The surface this binder covered was a patchwork of strand, loops and helices, with arginines scattered among exposed hydrophobic side chains. It belonged to a ribbon-helix-helix (RHH) domain-containing protein from Pseudomonadota, and the binder, an 83-residue minibinder, met it with two helices.

The target's sequence was: MSAVPYVRVLISPELKEQFSQIAAHQDRAVSQVLRDLMREYIWRTSQARAPLNYGRIYWRSRGDSIRAVIDTDLKAEFDAAARKNGVLPSRALRDLVSEYVRRHSRGEIWEPGVEIKRKELAKGGVINA

The binder started as: MSDEEFKQKVENVFWSFENEADYMQNKFRDKVLDLAEKSGDKKLYEKFKKLIEKYNAKFVNAYMDMKDEILKLVKEYIEKKEQ

Predicted structure:
Amino acid sequence: MSAVPYVRVLISPELKEQFSQIAAHQDRAVSQVLRDLMREYIWRTSQARAPLNYGRIYWRSRGDSIRAVIDTDLKAEFDAAARKNGVLPSRALRDLVSEYVRRHSRGEIWEPGVEIKRKELAKGGVINA
Amino acid sequence: MSDEEFKQKVENVFWSFENEADYMQNKFRDKVLDLAEKSGDKKLYEKFKKLIEKYNAKFVNAYMDMKDEILKLVKEYIEKKEQ
């Protein structure tokens, strides 16, 4: 069985459950939301905007992770954005997941990564869902 | 040990280190900045914050370069054995 590129996010079991429930309520797969969060991060970094680091959240969790298949180009662009912002990619992903849960817990509807998806669609609609 | 297992074990070592490094870096930052905040000197706080951010960025770049080079060697090793 061939290995495909993926990302793994270390998170608490509670955060994982909240993230999964929110995605399910929006009829979205967890992997789709993760990819859109990565697109949002890349876009904000390309615009020299502040990264999505919404607090002093750090964990020494032993419990859980979320995995998502991701194409090589998106992973490389995300890693480059994290390097530019001076954070490890795993930290950037955790911050994004935490921010998604936080916004939706407050009743905010957030659709991350819209700008990059628009650009991808304008170029002929070839890109990861 | 299979080549796929070798690759996974190397990747798992990086994964484990990255999570521990993230935890330690953030814990260190929070403790130092909390002390600077308690000093009441906002300029000192910002100076500490900028230094920490600067050197964390240097660490991230060096680490990712080293990781990329090691994973490239793993790939080359596996490809050599498959020929």

Every structure and binding effect here was computed, and none was measured. Each candidate was built from the baseline, the best design up to that point, and compared with it.

The first candidate, N12D/Y23I/L71Y, was predicted to bind more tightly and became the baseline. On the binder's first helix, Asp12 turned a hydrogen bond with the target's Arg8 into a salt bridge, while Ile23 gave up the tyrosine's contacts with target Tyr58, Trp59 and Arg60. On the second helix, Tyr71 reached target Met1. The charge pair may have helped, but no replacement was tested alone.

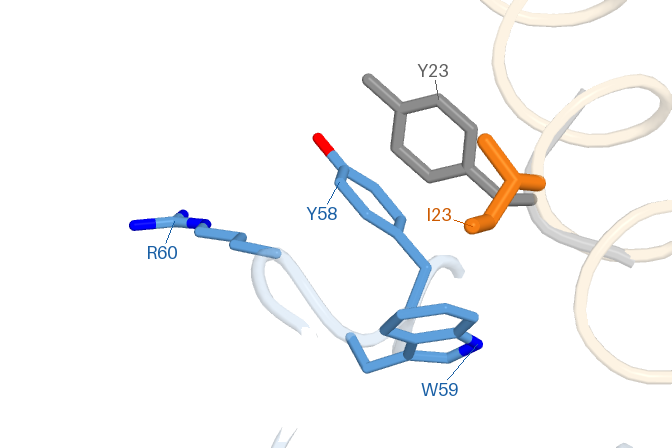
Y23I beside target Tyr58, Trp59 and Arg60, with the old side chain gray, the new one orange and target residues blue. These views use one predicted model apiece and draw its polar contacts as dashes; the text counts only contacts that most of the models share.

With E11F/W15M/A57N, predicted affinity decreased. Binder Phe11 lay against the target's Val4, Tyr6 and Lys75, but a neutral ring could not keep the salt bridge to that lysine. Met15 traded the tryptophan's hold on target Arg8 and Leu10 for Tyr6, and the binder's Asp12 lost its bridge too. The new packing perhaps failed to repay those charge pairs.

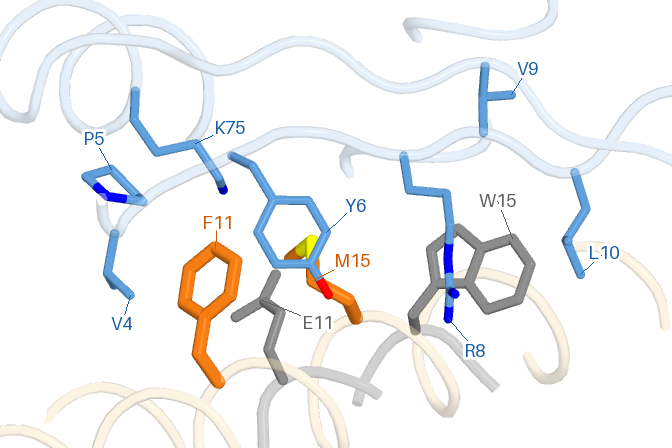
E11F/W15M near target Val4, Tyr6, Arg8, Leu10 and Lys75.

Q8E/E20H/N56D was predicted to be harmful. Binder position 8 left the target's Tyr6, while His20 and Asp56 only grazed the surface. The binder shifted, losing its salt bridge and backbone hydrogen bond to target Arg8, which suggested a looser grip on the strand.

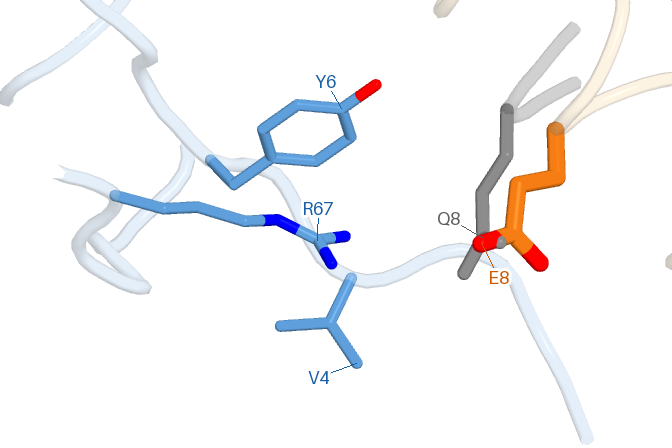
Q8E with target Val4, Tyr6 and Arg67.

E18Y/R29F/D65I left predicted affinity about the same and was not kept. Binder Tyr18 exchanged hydrogen bonds to target Ser90 for contact with Leu88. Phe29 removed a positive charge near target Arg56 and met Tyr58, while Ile65 forfeited a salt bridge to target Arg83. Gains and losses may have cancelled, though the binder also sat differently.

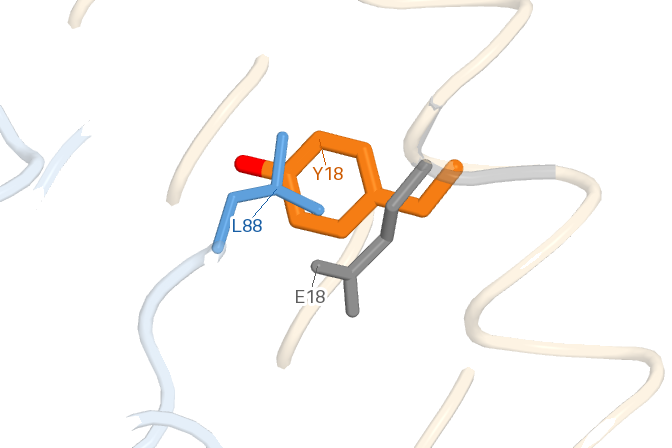
E18Y by target Leu88, with the old binder laid onto the new pose.

For Q8L/D22M/Y63M, the predicted effect was strongly negative. The binder's Asp22 had paired with target Arg91 and Arg94, Gln8 had touched target Tyr6, and Tyr63 had covered target Leu88. No reliable arrangement of the complex emerged, so the loss of a carboxylate between arginines was only a plausible cause.

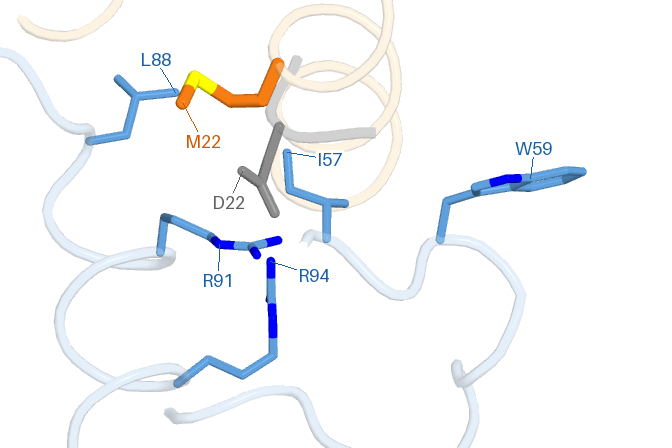
D22M among target Leu88, Arg91 and Arg94.

K7E/A21L/Q25Y was predicted to bind much more weakly. These first-helix positions had only skimmed the target's N-terminus and Leu88, and the replacements engaged them no better. Binder Glu18 lost a hydrogen bond to the backbone of target Ser90, but other polar contacts formed, leaving so large a drop unexplained.

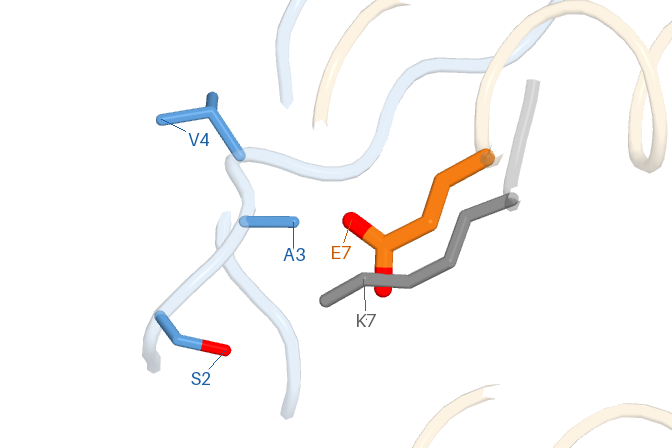
K7E next to target Ser2, Ala3 and Val4.

Predicted affinity decreased sharply with Q25N/V60P/D65I, and the binder could not be placed with confidence. Its Val60 had rested against the target loop of Gly86, Val87 and Leu88. Proline lacks the amide hydrogen a helix relies on, so it may have distorted the second helix there. D65I had appeared earlier without a net penalty, making it a less likely cause.

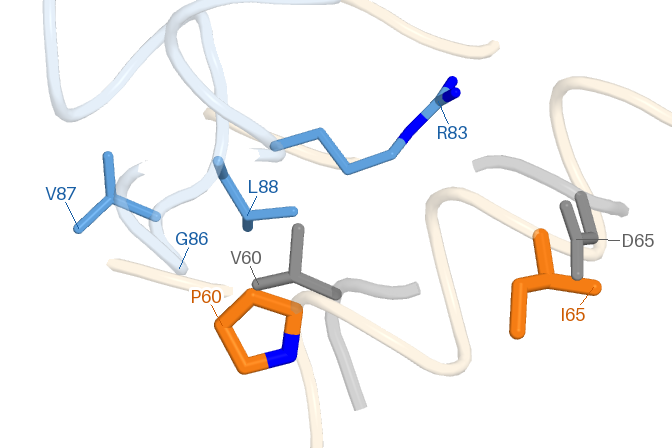
V60P/D65I with target Arg83, Gly86, Val87 and Leu88.

D30T/Y45D/M64V was predicted to be very harmful. The binder's long Met64 had spanned target Asp79, Arg83 and Pro89, whereas valine, short and less suited to helices, reached only Arg83. Binder positions 30 and 45 had little or no target contact, though losing a tyrosine could have affected the binder's own fold.

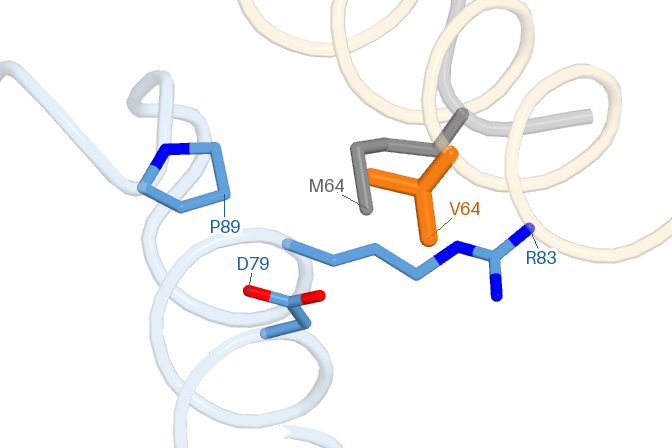
M64V facing target Asp79, Arg83 and Pro89.

The predicted effect of E20Q/N26S/N61D was positive, and this candidate became the baseline. Binder Asp61 made a salt bridge with target Arg83 where asparagine had offered a hydrogen bond. The smaller Ser26 kept a hydrogen bond to target Arg91 but let go of Tyr58, and Gln20 stayed clear of the interface. Again an acid had met an arginine, though its share of the gain was unknown.

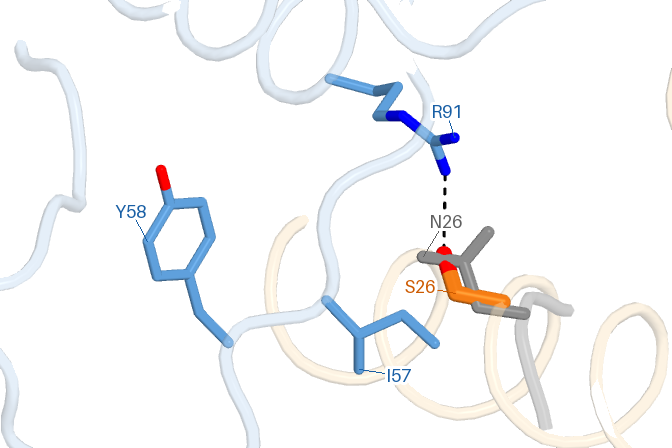
N26S near target Ile57, Tyr58 and Arg91.

I23V/K27E/D68N was predicted to be harmless, without earning a place. Binder Val23 lost touch with target Tyr58, Asn68 left target Met1, and position 27 remained unengaged. Either those contacts mattered little, or a new salt bridge from binder Lys67 to target Asp79 compensated.

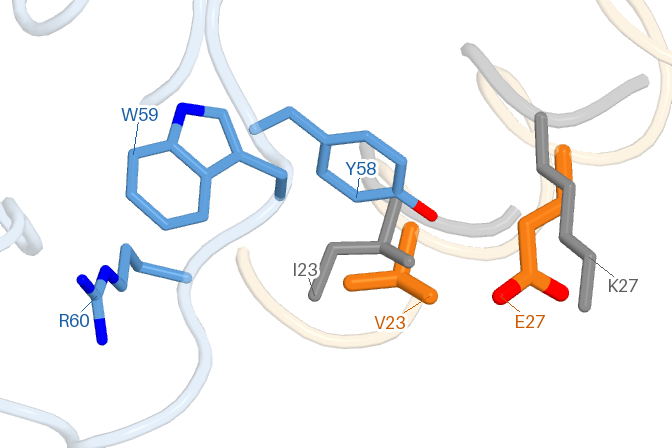
I23V/K27E beside target Tyr58, Trp59 and Arg60.

With W15S/K27H/K31D, predicted affinity increased, and all three replacements were carried forward. The binder's bulky Trp15 had touched target Arg8, Leu10 and Ser65; serine lay against Tyr6 instead. His27 found target Ile57, while Asp31 had no partner. The binder shifted, its Asp12 trading the Arg8 bridge for a hydrogen bond to target Tyr6, and its Gln8 bonding to the backbone of target Val4. Removing the large ring may have allowed this new seating.

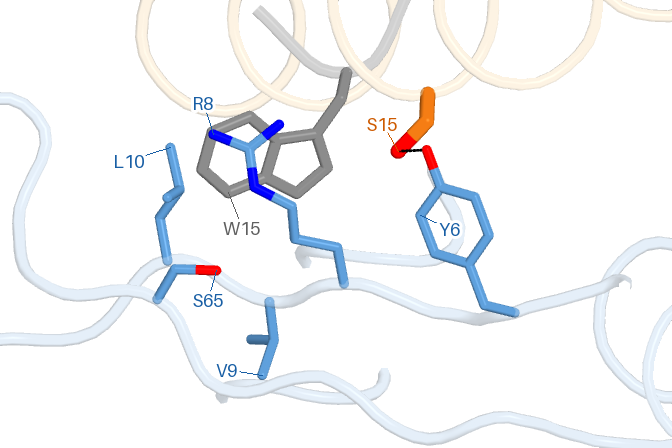
W15S with target Tyr6, Arg8, Leu10 and Ser65.

The predicted effect of E4Q/S16N/K50E was neutral, so the baseline stood. Binder Gln4 touched target Ser2 just as glutamate had, and position 50 lay off the interface. Asn16, longer than serine, added a hydrogen bond to target Arg8, perhaps worth little more than the bonds to water it displaced.

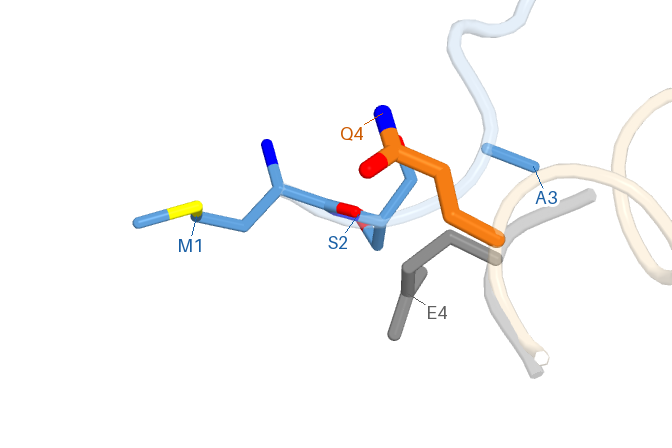
E4Q by target Met1, Ser2 and Ala3.

L33E/D34E/D65E was predicted to bind more weakly. A salt bridge to target Arg56 merely moved from binder position 34 to 33, and Glu65 lost the bridge to target Arg83. Binder Ser26 also lost a hydrogen bond to target Arg94. Extra negative charge was apparently not enough without suitable reach and placement.

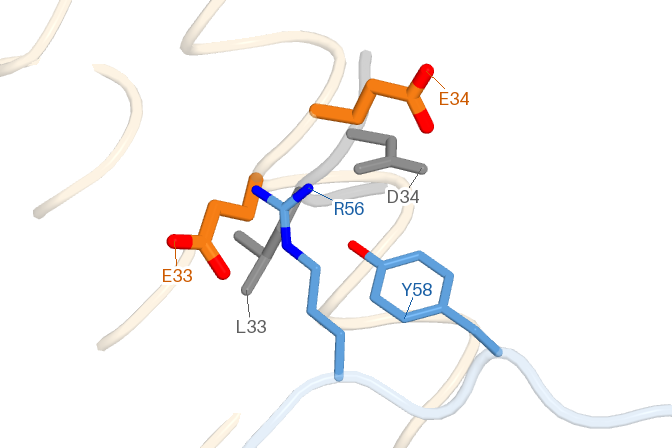
L33E/D34E near target Arg56 and Tyr58.

Predicted affinity hardly moved with E4Q/S39T/K43E, which was set aside. Binder Gln4 drifted from target Ser2 to brush Ala3 and Val4, and positions 39 and 43 made no lasting contact before or after.

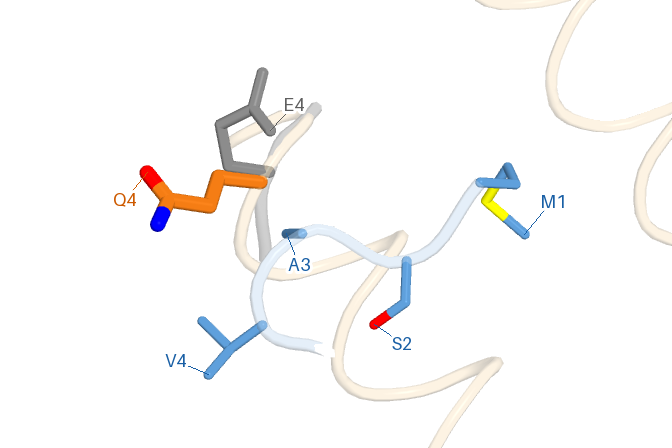
E4Q alongside target Met1, Ser2, Ala3 and Val4.

K42E/E53A/N56V was predicted to bind about as tightly as the baseline, which stayed. Of these second-helix positions, only 56 approached the target, grazing its Gly86 as either asparagine or valine. New contacts from binder Ser26 to target Arg91 and from binder Phe59 to target Leu88 brought no evident benefit.

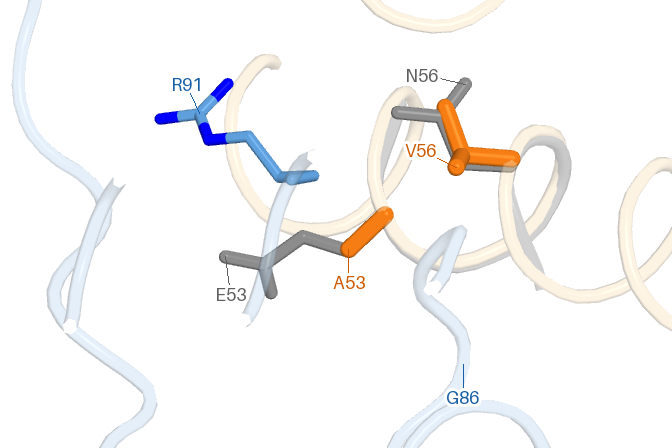
N56V/E53A with target Gly86 and Arg91.

S16N/S39T/N56V recombined earlier replacements and was predicted to be harmless, but was not adopted. Binder Asn16 again bonded to target Arg8, Phe59 again met target Leu88, and Thr39 stayed out of contact. These additions recurred, yet seemed to count for little.

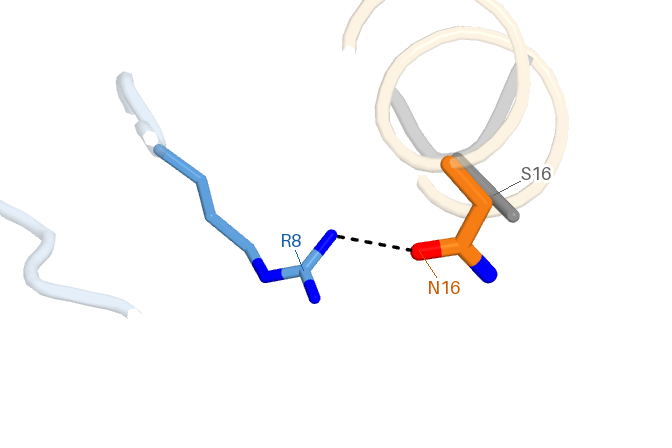
S16N facing target Arg8.

D12N/E37L/V60P brought a large decrease in predicted affinity. Binder Asn12 kept the hydrogen bond to target Tyr6, but Leu37 lost a salt bridge to target Arg56. Pro60 still touched the target's Gly86 to Leu88 loop, though no longer Arg83, and polar links to target Val4, Lys75 and Arg94 disappeared. Both candidates with this proline fared badly, consistent with helix strain, although neither isolated it.

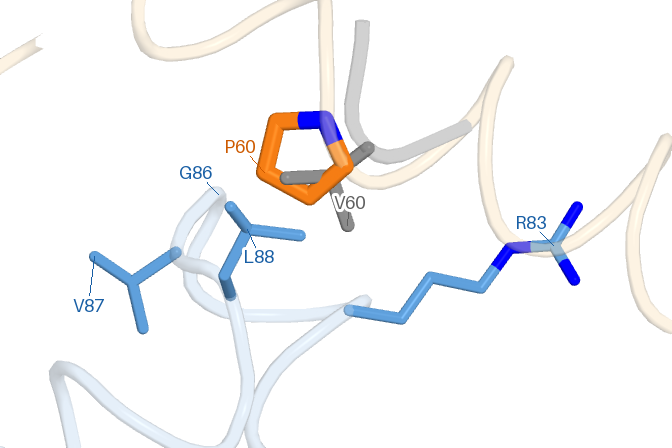
V60P against target Arg83, Gly86, Val87 and Leu88.

D61N/M64E/E79K had essentially no predicted effect and was not retained. Binder Asn61 returned to a hydrogen bond with target Arg83, and Lys79 touched nothing on the target. Glu64 stayed against Arg83 but lost target Pro89 and sat near the like charge of target Asp79. New contacts from binder Glu18 to target Leu88, Pro89 and Ser90 may have offset this; neither Asp61 nor Met64 appeared indispensable.

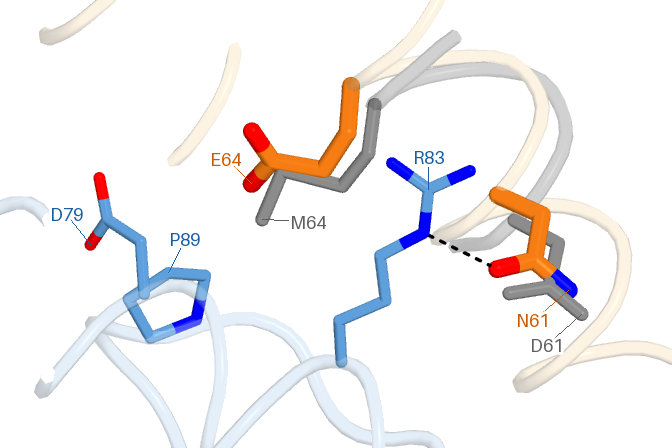
M64E/D61N near target Asp79, Arg83 and Pro89.

The best design therefore combined N12D/Y23I/L71Y, E20Q/N26S/N61D and W15S/K27H/K31D. It was predicted to bind far more tightly than the starting design, with a confidently modelled interface.

Its sequence was: MSDEEFKQKVEDVFSSFENQADIMQSHFRDDVLDLAEKSGDKKLYEKFKKLIEKYNAKFVDAYMDMKDEIYKLVKEYIEKKEQ

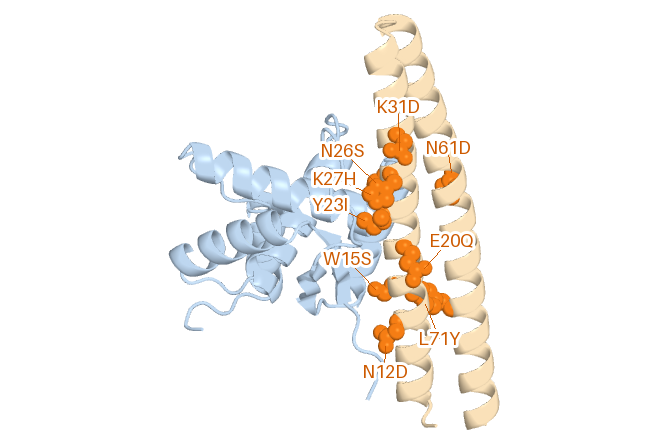
The whole final complex, with the target pale blue, the binder pale orange and side chains that differ from the start as orange spheres.

What the predictions favored was a set of well-placed acids around a modest hydrophobic patch. The binder's Asp22 paired with target Arg94, Asp34 and Glu37 with target Arg56, Asp61 and Asp65 with target Arg83, and Glu11 with target Lys75. Binder Val60, Tyr63 and Met64 supplied nonpolar cover for the target's Gly86 to Pro89 stretch, while Ile23 met target Leu10 and Trp59. Along the first helix, the preferred combination had hydrogen-bonding side chains at 8 and 12, small ones at 15 and 26, and histidine at 27 against target Ile57.

Because replacements always came in groups, the cautions remained inferences. The predictions argued against proline at binder position 60, a hydrophobic residue in place of Asp22 or Glu11, and a short branched side chain at 64. They also gave little reward for an extra hydrogen bond from position 16, or for changing charges away from the interface.